# Designing a minibinder against a Neobacillus DUF1878 protein

The target, a DUF1878 family protein from Neobacillus, or possibly one domain of it: MDKYEMLAEKINMLEFHQKLLLEVVDHPSKKFTRLIIESGLSESEVNHFYSICDKLSKKLEEQKAEGYVYFHPLFDELSISMPDKLDIGQTIKACLSQNLYKSLFQEFEKVIEPS

The starting binder, 77 residues long: SLPNKVYGAILALLQEARDELAEVRRKKAAGEISPARGDREIAMLQEGIRRLETLVKNQTKIVPEDARRRVAAGESD

In silico complex, binder last:
């Protein structure tokens, strides 16, 4: 990637973050929105994360319909696929605070933590 | 604060782009790059600077003036 493409991508990210700041200023409880900015995520990285969560939510619903509930492979898939910039424990808590993919992240919280 | 952190990032990238523009202009004037390459690079940098200057202007609607001065001076928020 040449330096002018890198410059353009950095500007794209800052434009995205400024847009998100307007959401956060009036709504300080938006912890995942804050995490996006703090972690330096691009809009494409956020969209990719949402696509992973959509896929895993569908797999979770299929397991529940079959009466089989085994979350470990779903958790591993999220861990592998999510941006390296995001801490998975922090992300689970942040998404739950905004009711993003609530069913999915409630189960993942159980996997990572007795605390 | 998060608004101050983003403002600082905008200012840092704007300074980086302005420094690079000055360097490309020097190289073009010195014949170290072709006029055509220099013109293309100047145009790309000027557009990036324009976008960054718009972000600076918009940030004044989000961050109070005294906080902006502290960030511009290199102080933490």
């Amino acid at each position: 990637m040449d330096k002018y493409e890198m410059l353009a991508e950095k500007i794209n990210m800052l434009e995205f973050h400024q847009k998100l700041l307007l959401e956060v200023v009036d709504h300080p409880s938006k912890k995942f929105t804050r995490l996006i900015i703090e972690s330096g995520l691009s809009e494409s990285e956020v969209n990719h994360f949402y696509s992973i969560c959509d896929k895993l939510s569908k797999k979770l619903e299929e397991q529940k319909a079959e009466g089989y509930v085994y979350f470990h492979p779903l958790f591993d898939e999220l861990s592998i696929s999510m941006p390296d910039k995001l801490d998975i424990g922090q992300t689970i808590k942040a998404c739950l605070s905004q009711n993003l993919y609530k069913s999915l992240f409630q189960e993942f919280e159980k996997v990572i933590e007795p605390s | 604060s998060l608004p101050n952190k983003v403002y600082g990032a905008i200012l840092a990238l704007l300074q980086e782009a302005r420094d690079e523009l000055a360097e490309v202009r020097r190289k073009k004037a010195a014949g170290e790059i072709s006029p055509a390459r220099g013109d293309r690079e100047i145009a790309m940098l000027q557009e990036g600077i324009r976008r960054l200057e718009t972000l600076v202007k918009n940030q004044t609607k989000i961050v109070p003036e005294d906080a902006r001065r502290r960030v511009a001076a290199g102080e933490s928020d």

The site is helical. It runs from target K3 and Y4, past L7, I11 and L14, to L21 and L22, with R34, I37 and E38 nearby. Polar K10, N12, E15 and Q18 lie along the way. The binder meets this surface with its first two helices.

All the structures and binding effects here come from computation, and none has been measured. Mutations are always in the binder, and each design is compared with the parent, the best design so far.

## The middle of the site and its flanks

Does L13I together with Q59W weaken binding?

Prediction: No, binding looks unaffected, and the parent stays. In helix 1, isoleucine keeps leucine's contact with target K10 but loses L7. In helix 2, tryptophan gives up a hydrogen bond to target Q18 and instead lies against Q18 and L21. The gains and losses may offset each other.

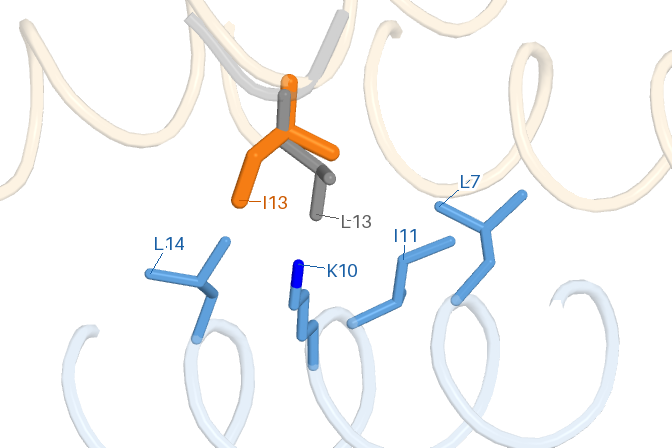
L13I beside target L7, K10, I11 and L14, with the old side chain gray, the new one orange and target residues blue. Throughout, dashed lines are the polar contacts of just the one model drawn; only those that persist from model to model count as bonds in the text.

Would the binder bind better or worse after L13E?

Prediction: Neither, it should be similar. Glutamate loses target L7, touches K10 and L14, and forms a salt bridge with K10. The charges suit each other, but a salt bridge often only repays the cost of stripping water from them.

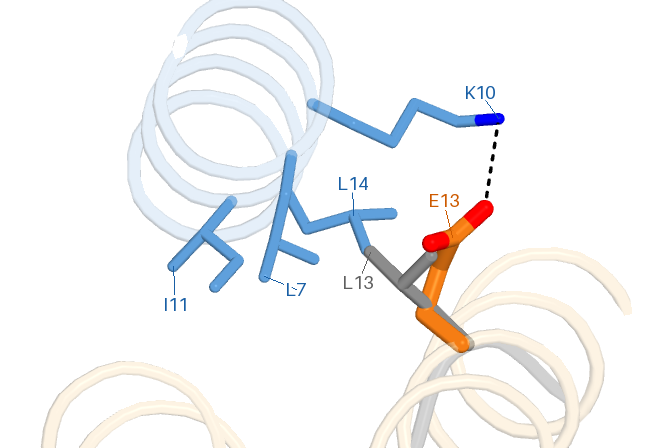
L13E with target L7, K10, I11 and L14.

Before we order A17L with Q59M, does the pair hurt binding?

Prediction: No, it helps, and this design becomes the parent. In helix 1, alanine had no steady contact, while leucine reaches target L7. Methionine trades the hydrogen bond to target Q18 for packing against Q18 and L21. Binder L13 also moves from target L7 to I11, and binder I62 loses target L21. Added hydrophobic coverage plausibly explains the gain, though neither mutation can claim it alone.

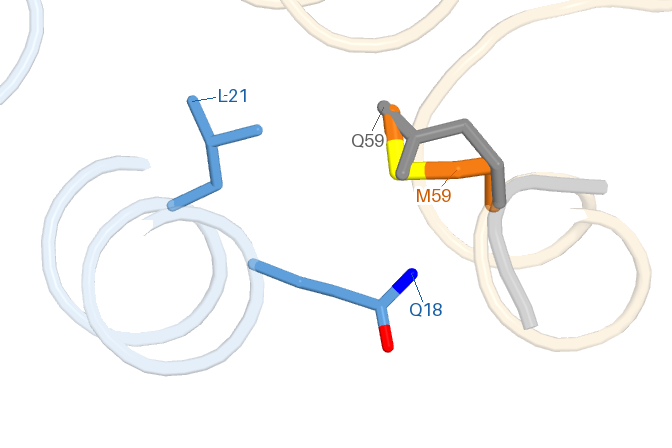
Q59M with target Q18 and L21.

## The binder's tip and outer positions

Is L2R with I10L worth synthesizing for tighter binding?

Prediction: No, it probably binds far worse. Binder L2, at the start of helix 1, nestles among target L21, R34, I37 and E38. Arginine keeps only E38, forming a salt bridge. Position 10 still touches target L14, but binder P3 loses target L21, and binder L13 loses target I11 and L14. The lost hydrophobic packing is the likely cost, although both mutations could contribute.

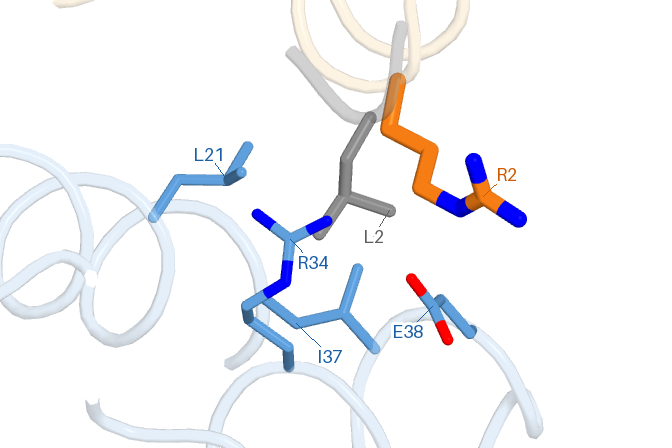
L2R with target L21, R34, I37 and E38.

Is the E65R design worse at binding than the parent?

Prediction: No, they are comparable. Position 65 lies in helix 3, and neither side chain makes steady contact with the target, so the reversed charge has no obvious partner.

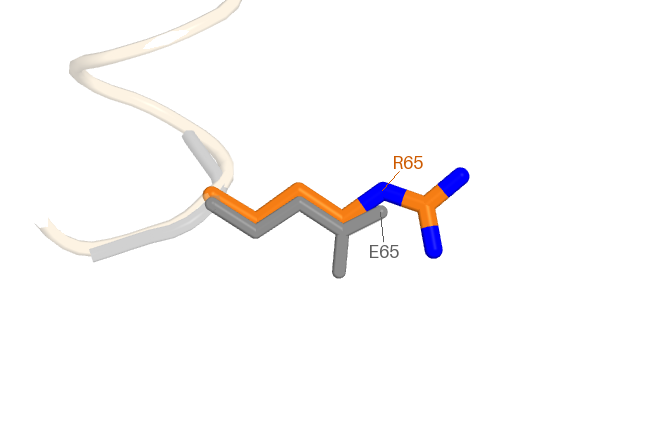
E65R, with no target residue close enough to draw.

## Along the two binding helices

True or false: R51I with M59F binds less tightly than the parent.

Prediction: False; binding is roughly equal. In helix 2, R51 rests on target I11, hydrogen-bonds to N12 and forms a salt bridge with E15. Isoleucine keeps only I11. Phenylalanine covers target Q18 and L21 as methionine did, and binder I62 gains target Q18. Either arginine's polar bonds are dispensable here, or the other changes compensate.

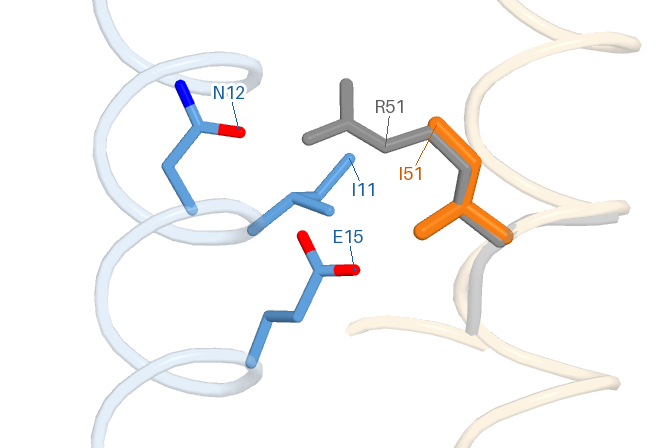
R51I with target I11, N12 and E15.

Does E16Y with M44W weaken binding?

Prediction: No, it looks unchanged. In helix 1, glutamate only grazes target L7, whereas tyrosine settles against it. In helix 2, tryptophan extends methionine's contact with target Y4 to L7 and A8. The aromatic rings cover more surface without an evident return.

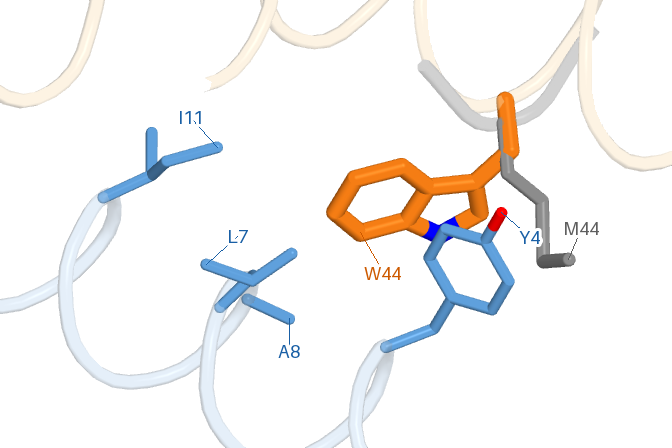
M44W with target Y4, L7, A8 and I11.

Would binding be better or worse after R25K and V71I?

Prediction: Neither, it should be much the same. These conservative swaps, in helices 1 and 3, make no lasting contact with the target before or after.

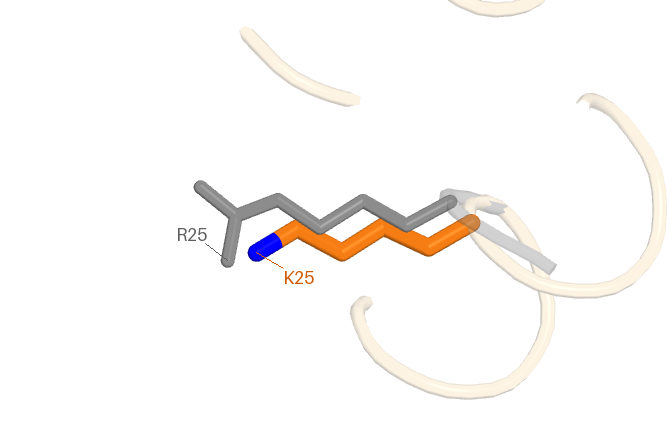
R25K, with no target residue within drawing range.

Before L13Q goes on the order sheet, does it hurt binding?

Prediction: No, it helps, and we carry it forward into the parent. Leucine touches target K10, I11 and L14, while glutamine keeps K10 and L14. Binder I62 regains target L21, and binder L2 loses target E38. A neutral polar group may suit this border between charged and hydrophobic surface, but the contacts do not explain the gain. The neutral results with isoleucine and glutamate came on an earlier parent, which limits the comparison.

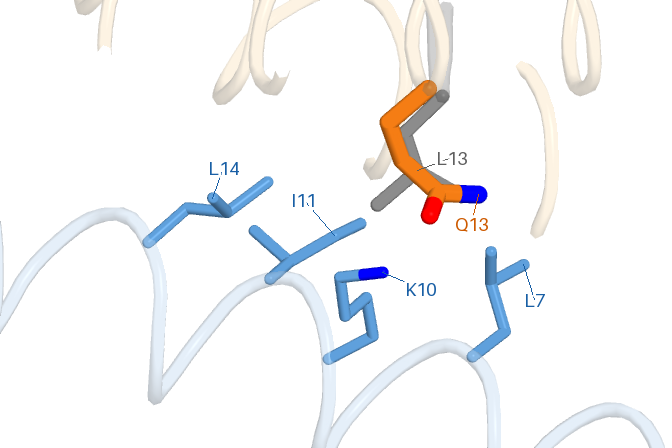
L13Q with target L7, K10, I11 and L14.

## The periphery and the Y4 end

Is Q46E with E65R worth making for tighter binding?

Prediction: Probably not; binding looks unchanged. Position 46 in helix 2 and position 65 in helix 3 both change charge, but neither engages the target in either form.

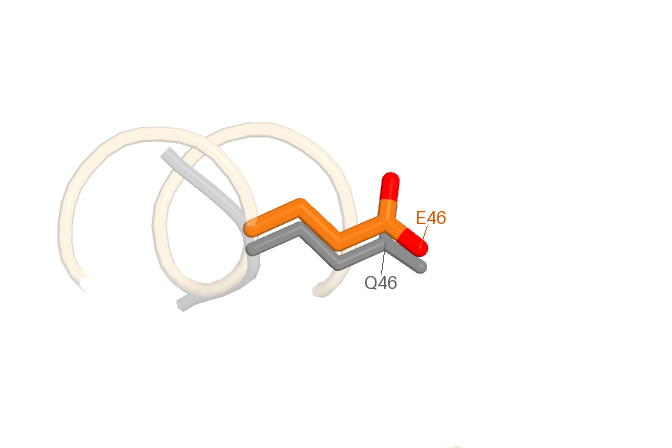
Q46E, with no target residue near enough to show.

Is the design with K5Q and M44F a worse binder than the parent?

Prediction: No, they are comparable. Position 5 in helix 1 has no steady contact either way. Phenylalanine, like tryptophan earlier, reaches beyond target Y4 to L7 and A8. Binder E20 gains a hydrogen bond to target Y4 and loses packing against K3. Again, extra bulk at 44 brings no apparent benefit.

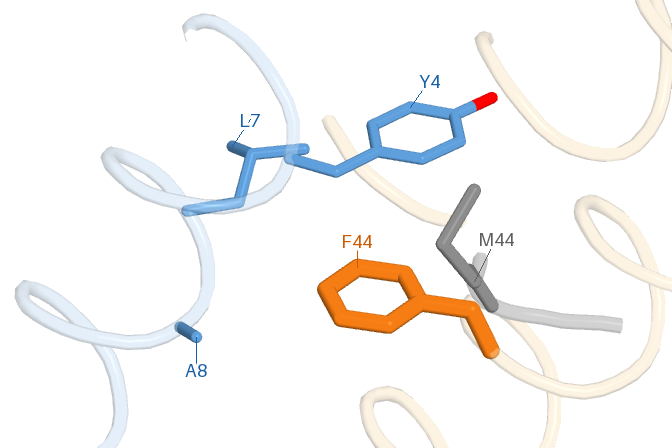
M44F with target Y4, L7 and A8.

## Around target Q18 and L21

True or false: L2K with L55E binds less tightly than the parent.

Prediction: True, far less tightly, and the complex cannot be modelled with confidence. In the parent, L2 contacts target L21, R34 and I37. L55, in helix 2, lies across target L14, E15 and Q18, with a backbone hydrogen bond to Q18. The new contacts are unknown, but lysine near target R34 and glutamate near target E15 could each replace packing with repulsion.

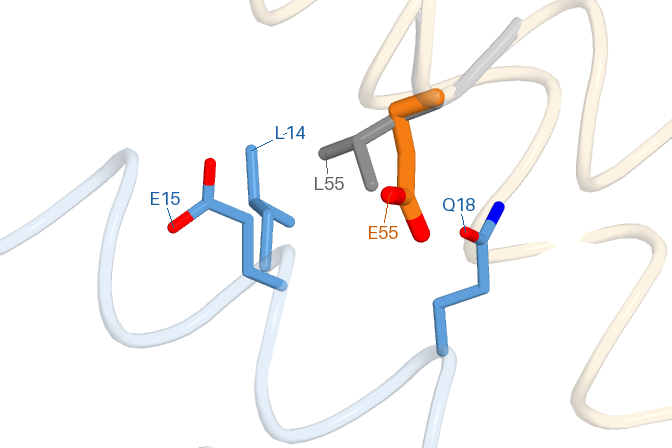
L55E laid onto the parent's pose, with target L14, E15 and Q18.

Does M59K with I62H weaken binding?

Prediction: Yes, greatly. In the parent, M59 covers target Q18 and L21, and I62 covers target L21 and L22. Lysine touches only L22, and histidine finds no steady partner. The pose shifts: binder L2 leaves target L21, R34 and I37 for V24 and P28, and binder V6 picks up target V25. This end of helix 2 seems to need nonpolar packing to hold its place.

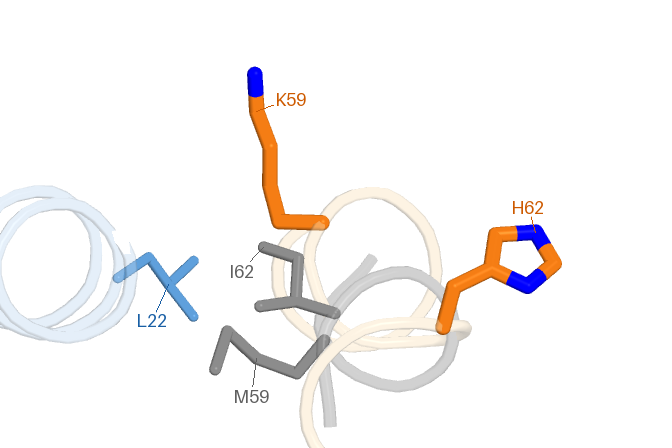
M59K and I62H with target L22, the parent binder laid onto the new pose.

Would the binder do better or worse with V6E and R51L?

Prediction: Much worse, apparently. In helix 1, glutamate still touches target L21, but brings a charge where valine offered a hydrocarbon surface. Leucine at 51 keeps target I11 and loses the bonds to N12 and E15. Since the R51I design tolerated that loss, V6E is a reasonable suspect, though it is not tested alone.

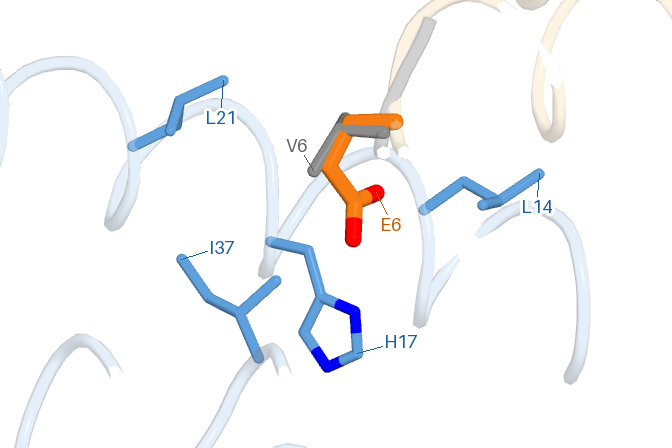
V6E with target L14, H17, L21 and I37.

Before we order L2Q, does it hurt binding?

Prediction: Yes, binding suffers badly. Glutamine hydrogen-bonds to the backbone of target R34 and touches R34 and E38, but abandons L21 and I37. Binder Q13 also loses target K10 and L14. This single mutation isolates position 2 and suggests that a hydrogen bond cannot replace leucine's hydrophobic fit.

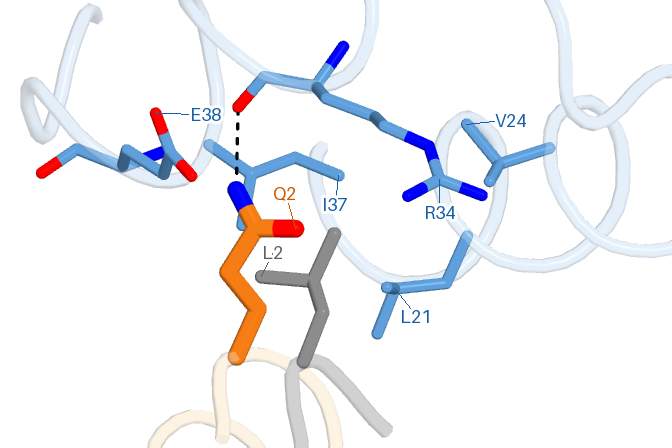
L2Q with target L21, V24, R34, I37 and E38.

## From target Y4 to E15

Is E41A worth synthesizing for tighter binding?

Prediction: Probably not; binding looks the same. In helix 2, alanine still touches target Y4 but cannot hydrogen-bond to it as glutamate did. Binder E20 gains a hydrogen bond to that tyrosine, perhaps covering the loss.

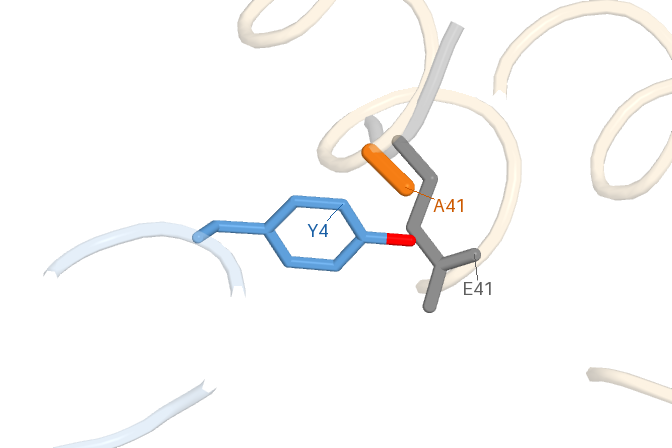
E41A with target Y4.

Is the L17I design worse at binding than the parent?

Prediction: No, they are comparable. Both isomers rest against target L7, so this contact seems tolerant of where the side chain branches.

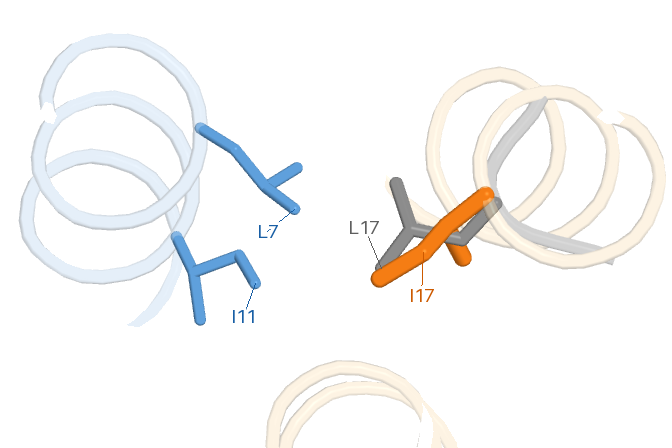
L17I with target L7 and I11.

True or false: E41L with R51M binds less tightly than the parent.

Prediction: True, by a wide margin. Leucine touches target Y4 without the hydrogen bond, and methionine keeps target I11 without the bonds to N12 and E15. Binder E20 gains a hydrogen bond to target Y4, while binder L2 and E16 reach target E38 and L7, respectively. Similar polar losses were tolerated separately in the E41A and R51I designs. Losing both may be too much, or these side chains may fit poorly; the contacts cannot decide.

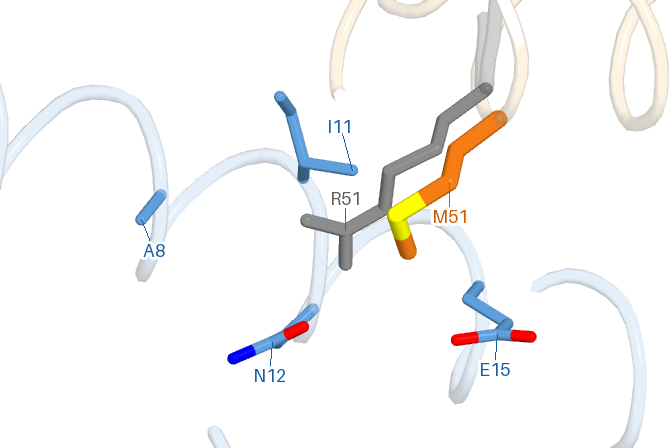
R51M with target A8, I11, N12 and E15.

Does L52P weaken binding?

Prediction: No, binding looks unaffected. Proline keeps leucine's contact with target I11, and binder E16 gains target L7. Proline usually strains a helix, however, so this result is no assurance that helix 2 would stay as stable.

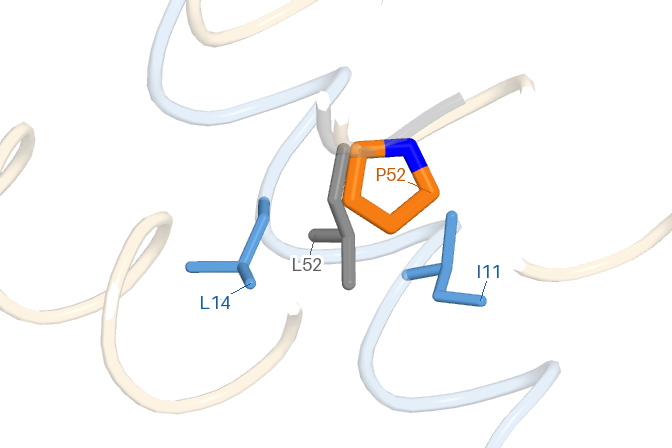
L52P with target I11 and L14.

## The whole interface

The best design overall carries L13Q, A17L and Q59M: SLPNKVYGAILAQLQELRDELAEVRRKKAAGEISPARGDREIAMLQEGIRRLETLVKNMTKIVPEDARRRVAAGESD

It is predicted to bind far better than the starting binder, with a confidently modelled interface that also has binder N58 hydrogen-bonding to target Q18.

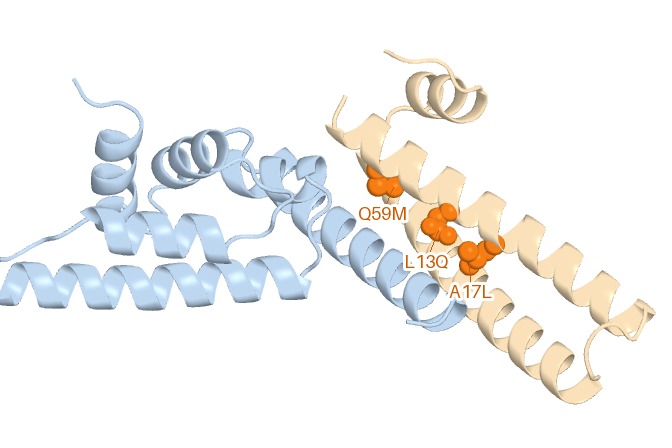
The final complex, with the target pale blue, the binder pale orange and the side chains that differ from the start as orange spheres.

What does this target want from a binder? The predictions favor hydrophobic packing around target L21, supplied by binder L2, P3, V6, M59 and I62. The clearest case is for L2, which also reaches target I37. Along the middle, they favor keeping binder I10 and L55 over target L14, leucine or isoleucine at 17 against target L7, and glutamine at 13 beside target K10. The polar bonds of binder E41 and R51 look dispensable in some designs, but keeping them is the safer choice.

The predictions argue against polar or charged residues at binder position 2 and, from paired mutations only, at 6, 55 and 62, as well as lysine at 59. They show no benefit from larger aromatics at 44 or from the mutations away from the interface.